A two-helix minibinder against a putative adenylate kinase

The binder covered a mixed surface on a putative adenylate kinase from a Euryarchaeota archaeon: a leucine-bearing helix, an acidic stretch running into a loop, and a patch near the C-terminus of the sequence shown. All structures and outcomes described here were predicted by computer, and none was measured.

Target sequence: MFSRYCVLAYILLPFRMFMQPLRIAVTGTPGSGKTSFCNYGNINSIKVLDLAKSYDGVVEESLNSELSLIDVDLLNEILTEEWRKPPESNLFIDGHLSHNLPVDSVILLRCRPDVLESRLQSRNWSEEKIVENVECELLSTIAGELDEKSSTVEIDTTDKKTSEIWEEVNEWLNGERKTQMLQIDWIAELHS

Starting binder: NQIKENIKNRIKRDEKHLEYLIKKLKEIKGKSGELSPSDIRIIKAIETLIKNIEKLIEKLKKRQ

Backbone model:
Amino acid sequence: MFSRYCVLAYILLPFRMFMQPLRIAVTGTPGSGKTSFCNYGNINSIKVLDLAKSYDGVVEESLNSELSLIDVDLLNEILTEEWRKPPESNLFIDGHLSHNLPVDSVILLRCRPDVLESRLQSRNWSEEKIVENVECELLSTIAGELDEKSSTVEIDTTDKKTSEIWEEVNEWLNGERKTQMLQIDWIAELHS
Amino acid sequence: NQIKENIKNRIKRDEKHLEYLIKKLKEIKGKSGELSPSDIRIIKAIETLIKNIEKLIEKLKKRQ
């Protein structure tokens, strides 16, 4: 009995590798599901706006936090020093500017433009702001801002529960999914 | 130095995004048949973004 348990534990050691905790940007167009993901279960997260407030990096605060103006270059400079040591546990950085911070890896959430438009309509945004962000998603603007050398996963949230998105993230964090960029091409879906 | 390397990487990233947008613009404009009102709106949005990225690349190259 004990020898069988020891063999099982020995076999499971590769799957329980000690991994250094990471700071992980959760980015994507407003409405792509960042906050729902970052609030799932016991995920350790912080919003970019709250980081900016802590370091006087807010240029102009808005009632809608995703419309606040943040000096991301200043915040990057400060956090490059503050974040020299790894976190105590994985820390998810919630915000559409989070990929501009000195993070270890990036989760890019995507959402089909028609579904994104519906999600944003419920937020009491002006039609102009809704159209601007739907076009941002359609044109893959945030994906174009990512460094190819970054450890990145791109996840379509359109028809997925938050638990399913988290499962995909876990597969990627465990090395079961390859780092990939620009997998989703909404323009091609419209004109193919 | 590190500042110059960061600028070089930003230019490379933006040039790749520009290449993608130019390719998509050609695909939409080159399809046979009439362009829908949706196609025209997308073309305008792509052209605006291309112009903005080109300006950013130009500014970054002057800092190299």

At the start, the binder's first helix ran past target Thr141 to Glu148 and reached Asp185 and Ile187. Its second helix met target Leu138, Leu139 and His191. Residues numbered up to 64 below belong to the binder, and higher numbers to the target. Each step was compared with the working design, the best one up to that point.

Step 1. With tyrosine in place of His17, asparagine in place of Arg41 and tyrosine in place of Ile42, predicted affinity decreased. His17 had rested on target Thr141 and Gly144, Ile42 had lain against Leu138, and Arg41 had only grazed Glu135. The variant could not be placed reliably and was dropped. The bulky rings may have crowded the interface, but no single replacement could be blamed.

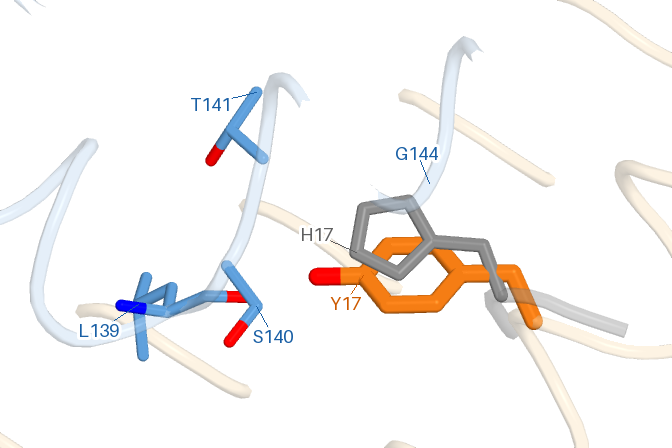
Tyrosine in place of His17, overlaid on the earlier pose near target Leu139 to Gly144, with the old side chain gray, the new one orange and target residues blue. Dashes in these pictures mark polar contacts in a single prediction; the discussion ignores those that don't recur across predictions.

Step 2. Methionine in place of Arg13, with isoleucine in place of Leu49, was expected to hurt. Arg13 had hydrogen-bonded to the backbone of target Glu145 and lain along Leu146 and Asp147, while Leu49 had touched Leu139. Methionine cannot donate that bond, a possible reason why the variant's position was uncertain. The starting design stayed.

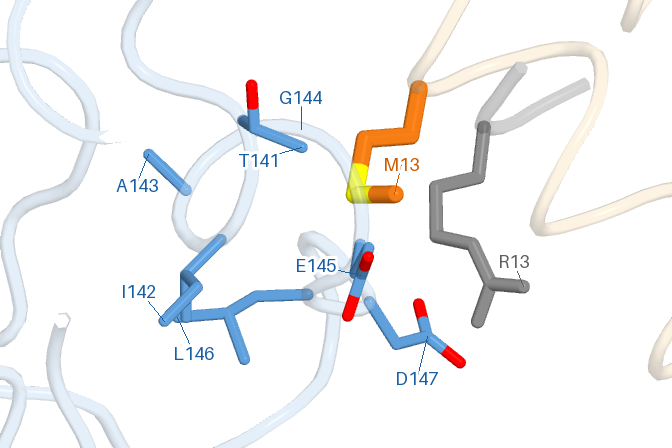
Methionine in place of Arg13, overlaid on the earlier pose beside target Thr141 to Asp147.

Step 3. Serine in place of Leu49 was predicted to strengthen binding greatly. Leucine had pressed on target Leu139, which serine hardly reached. Elsewhere, binder His17 gained a hydrogen bond to the Leu139 backbone and contact with Ser140, and Leu21 settled onto Leu139, while Ile42 and Ile46 lost their packing on Leu138 and Leu139, respectively. The smaller side chain apparently let the first helix seat more closely. This became the working design.

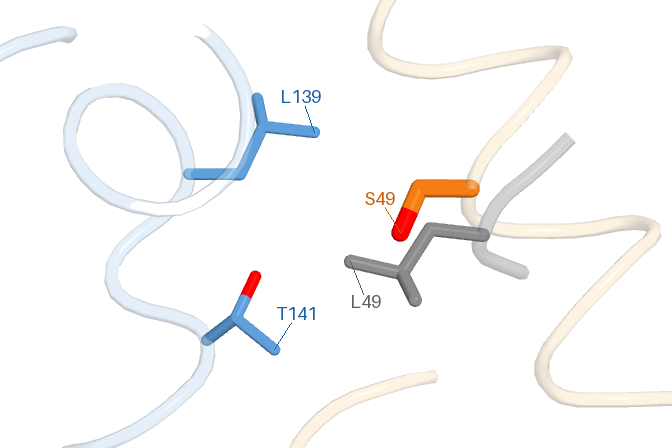
Serine in place of Leu49, with target Leu139 and Thr141.

Step 4. Tyrosine in place of Ala45 had a strongly negative predicted effect and was not kept. Both side chains lay against target Glu135, so the contacts did not explain the loss. There may have been too little room for a ring.

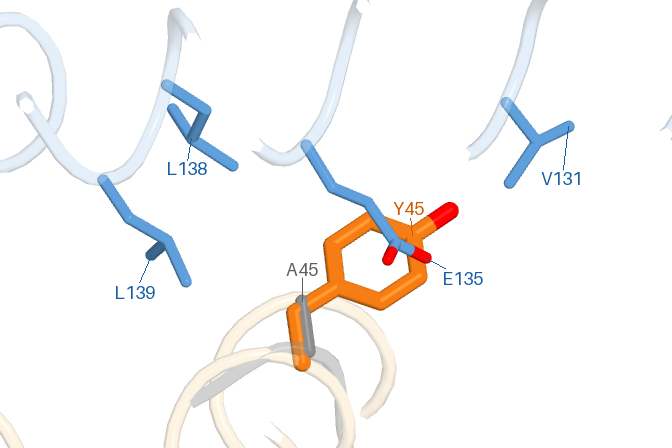
Tyrosine in place of Ala45, with target Val131, Glu135, Leu138 and Leu139.

Step 5. Alanine in place of Leu21 and methionine in place of Arg63 were together expected to hurt badly. Leu21 had covered target Leu139, and Arg63 had formed a salt bridge with Asp73. The pair removed both nonpolar bulk and a positive charge, gave no dependable complex, and was discarded.

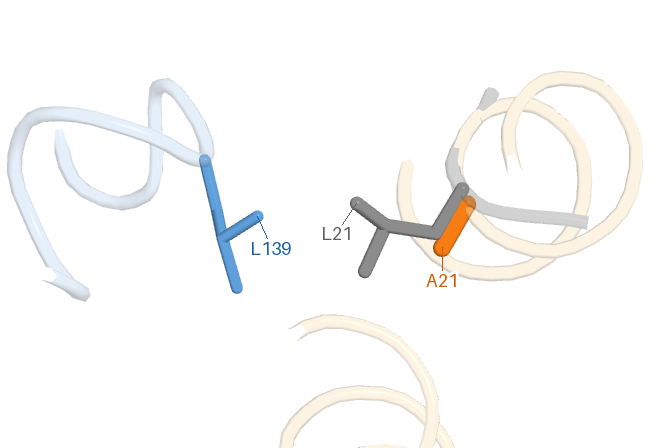
Alanine in place of Leu21, overlaid on the earlier pose next to target Leu139.

Step 6. With tyrosine in place of Ile46, predicted affinity decreased sharply. Isoleucine had only brushed target Leu139 and Ile187, yet the variant found no convincing position. A lightly touching residue may still occupy a space too tight for an aromatic ring. Ile46 was retained.

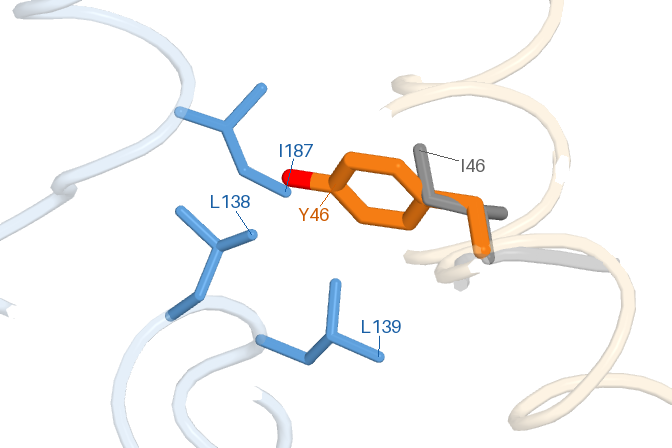
Tyrosine in place of Ile46, overlaid on the earlier pose among target Leu138, Leu139 and Ile187.

Step 7. Tyrosine in place of both Arg13 and Lys16, with threonine in place of Asp39, was predicted to weaken binding severely. Arg13 had bonded to the backbone of target Glu145, Lys16 had paired with Glu148, and Asp39 had hydrogen-bonded to His191. Removing positive charge opposite an acidic stretch plausibly contributed to the unresolved binding mode. None of the replacements was kept.

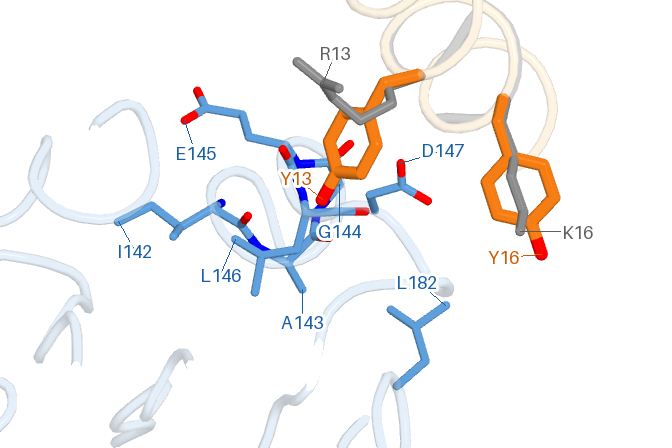
Tyrosine in place of Arg13 and Lys16, overlaid on the earlier pose near target Ile142 to Asp147 and Leu182.

Step 8. The predicted effect of tyrosine in place of Lys16 and tryptophan in place of Arg63 was strongly negative. The original residues had formed salt bridges with target Glu148 and Asp73, respectively, which neutral rings cannot reproduce. No reliable arrangement emerged, and the pair was rejected with its separate effects unknown.

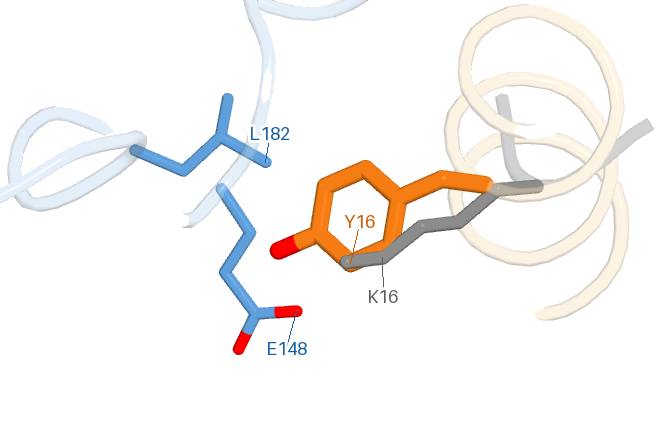
Tyrosine in place of Lys16, with target Glu148 and Leu182.

Step 9. Leucine in place of Tyr20, with glycine in place of Ala45, was expected to hurt considerably. Tyr20 had both leaned on and hydrogen-bonded to target Asp185, and Ala45 had sat against Glu135. Leucine lacks the hydroxyl and glycine tends to loosen helices, so either could account for the uncertain placement. The working design was unchanged.

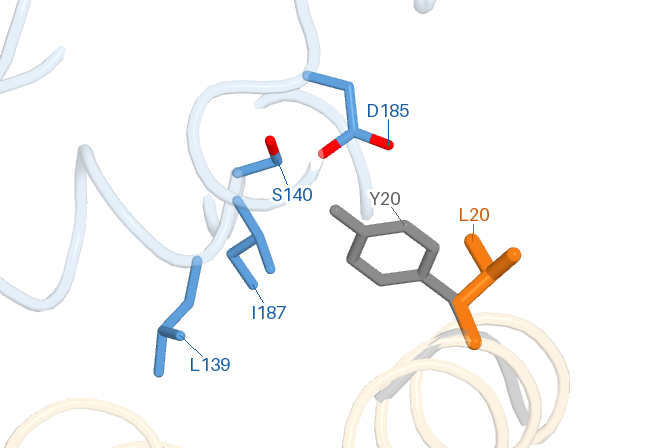
Leucine in place of Tyr20, overlaid on the earlier pose near target Leu139, Ser140, Asp185 and Ile187.

Step 10. Predicted affinity decreased steeply with tyrosine in place of Ile28, glutamine in place of Lys31 and lysine in place of Ala45. Ile28 had rested on target His191, which the loop residue Lys31 just skimmed. The variant had no trustworthy position and was dropped. As in step 4, position 45 had grown beside target Glu135, although the other replacements prevented a firm attribution.

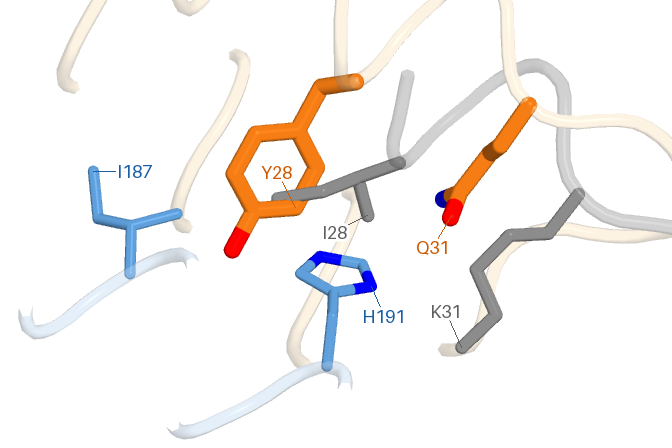
Tyrosine in place of Ile28 and glutamine in place of Lys31, with target Ile187 and His191.

Step 11. Tyrosine in place of Ile3, arginine in place of Lys16 and isoleucine in place of Lys24 were predicted to weaken binding markedly. Ile3 had scarcely met target Glu77, Lys16 had paired with Glu148, and Lys24 had paired with Asp185 while lying on Ile187. Arginine preserved the charge at 16, which cast more suspicion on the other replacements, but there was no credible complex to inspect. All were discarded.

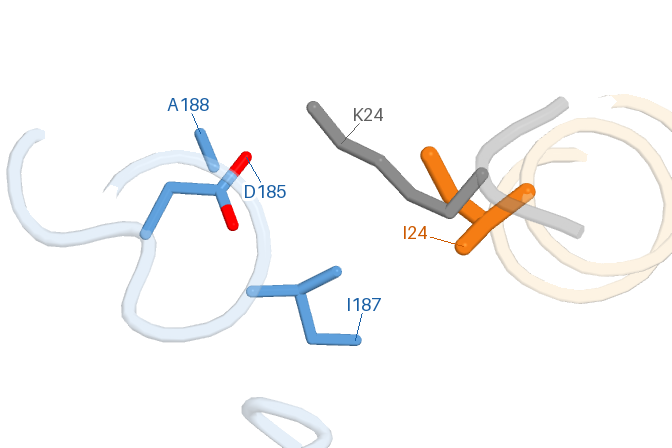
Isoleucine in place of Lys24, with target Asp185, Ile187 and Ala188.

Step 12. Alanine in place of Leu21, this time alone, had a large negative predicted effect. The design could no longer be positioned with confidence, probably because a methyl group was too short to cover target Leu139. This replacement was enough to account for the loss in step 5, leaving the role of Arg63 open. Leu21 stayed.

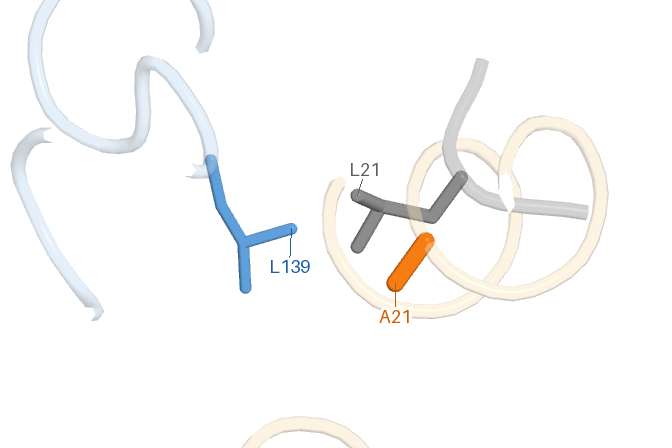
Alanine in place of Leu21, with target Leu139.

Step 13. With lysine in place of Arg10 and arginine in place of Lys16, predicted affinity increased. Position 10 kept its salt bridge with target Asp73. Arg16 kept the bridge with Glu148, packed against that residue, and added hydrogen bonds to the backbone of Gly144 and Leu146. Arginine's broad guanidinium group can reach several acceptors at once, which may explain the gain, though it was not tested alone. Both replacements entered the working design.

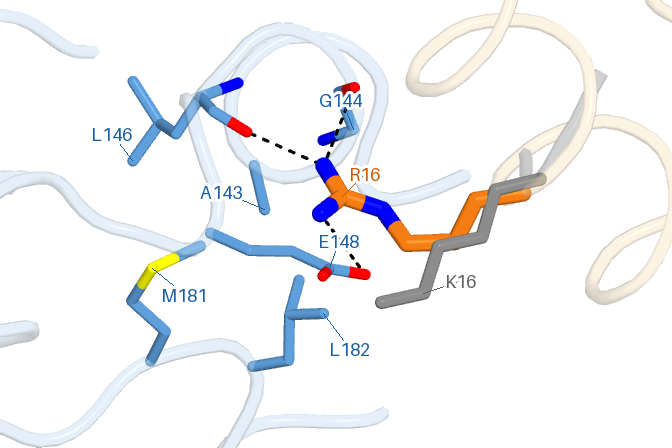
Arginine in place of Lys16, with target Gly144, Leu146, Glu148 and neighbouring residues.

Step 14. Methionine in place of Leu21 was expected to hurt greatly. Although still nonpolar, it yielded no well-defined complex where leucine had packed on target Leu139. Taken with the alanine result, this suggested that the site needed leucine's branched shape as well as its hydrophobicity. The working design kept Leu21.

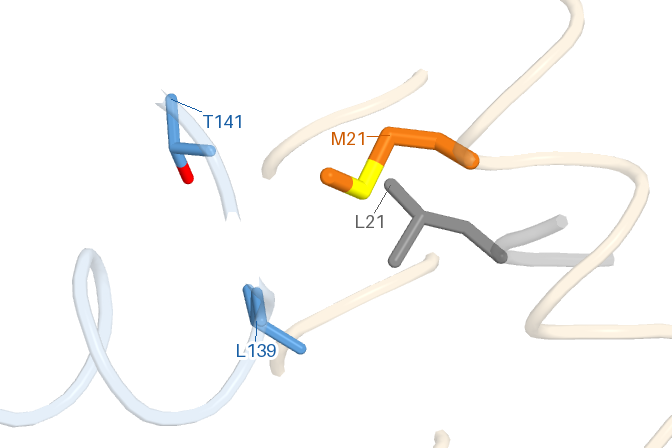
Methionine in place of Leu21, with target Leu139 and Thr141.

Step 15. Arginine in place of Lys12, serine in place of Lys24 and valine in place of Ile28 had a positive predicted effect. Lys12 had no lasting partner, whereas Arg12 formed a salt bridge with target Asp147, against which Arg13 now also packed. Ser24 stayed on Ile187 but lost the bridge to Asp185, and Val28 rested on His191, which isoleucine had by then only grazed. Binder Lys10 lost its bridge to Asp73. Better charge pairing at the loop and a closer fit of the smaller residues may both have contributed. All three were carried forward.

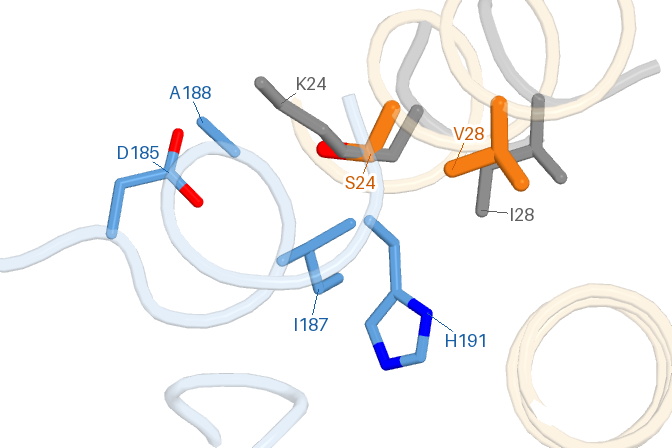
Serine in place of Lys24 and valine in place of Ile28, with target Asp185, Ile187, Ala188 and His191.

Step 16. Leucine in place of Ser38 left predicted affinity about the same. Serine had brushed target His191, and leucine merely brushed Leu190. Binder Ala45 gained contact with Leu139, but Asp39 lost its hydrogen bond to His191, and Ile42 came away from His191 and from Leu138, which it had regained. The second helix seemed to tolerate this rearrangement, and Ser38 was retained.

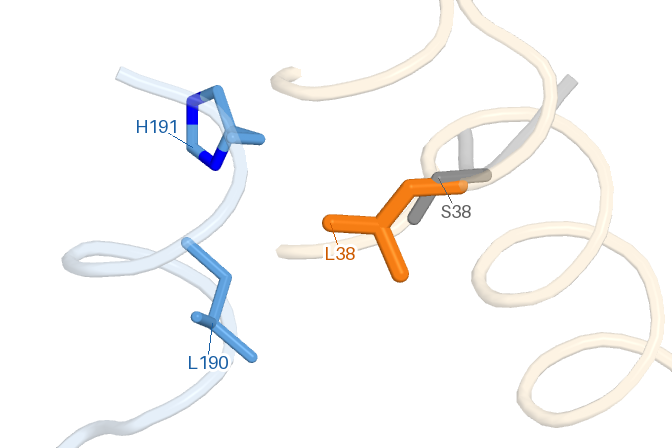
Leucine in place of Ser38, with target Leu190 and His191.

Step 17. Lysine in place of Glu19, with alanine in place of Asp39, had an essentially neutral predicted effect. Neither residue at 19 made steady contact with the target. Alanine gave up the hydrogen bond to target His191, which suggested, as in step 16, that this bond was dispensable. Neither replacement was adopted.

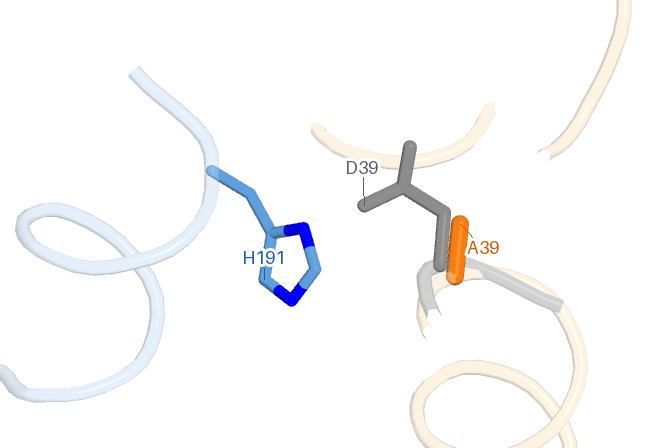
Alanine in place of Asp39, with target His191.

The best design overall came from step 15 and carried Lys10, Arg12, Arg16, Ser24, Val28 and Ser49. Its interface was modelled with confidence, and its predicted binding was far stronger than that of the starting design.

Final binder: NQIKENIKNKIRRDERHLEYLIKSLKEVKGKSGELSPSDIRIIKAIETSIKNIEKLIEKLKKRQ

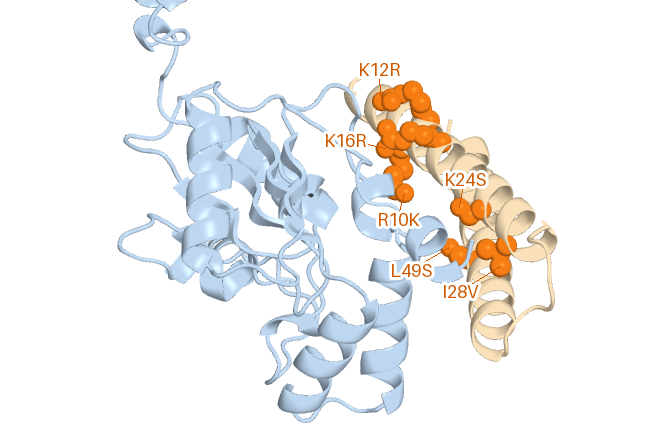
The whole final complex, with the target pale blue, the binder pale orange and side chains that differ from the start shown as orange spheres.

The predictions favored a binder whose first helix carried most of the interface. Opposite target Gly144 to Glu148, they favored arginines at 12, 13 and 16, which together paired with the acidic side chains and bonded to the backbone. Around target Leu139, they favored leucine at 21, histidine at 17 to bond to the backbone, and a small serine at 49. Tyr20 supplied a hydrogen bond to target Asp185, while compact residues at 24 and 28 and isoleucines at 42 and 46 covered Leu138, Ile187 and His191. The support was firmest for Leu21 and Ser49, where single replacements isolated the effect.

The predictions disfavored alanine or methionine at 21 and tyrosine at 45 or 46. Variants that removed the positive charge at 13 or 16 also fared poorly, though always alongside other replacements. Positions 19, 38 and 39 appeared more forgiving.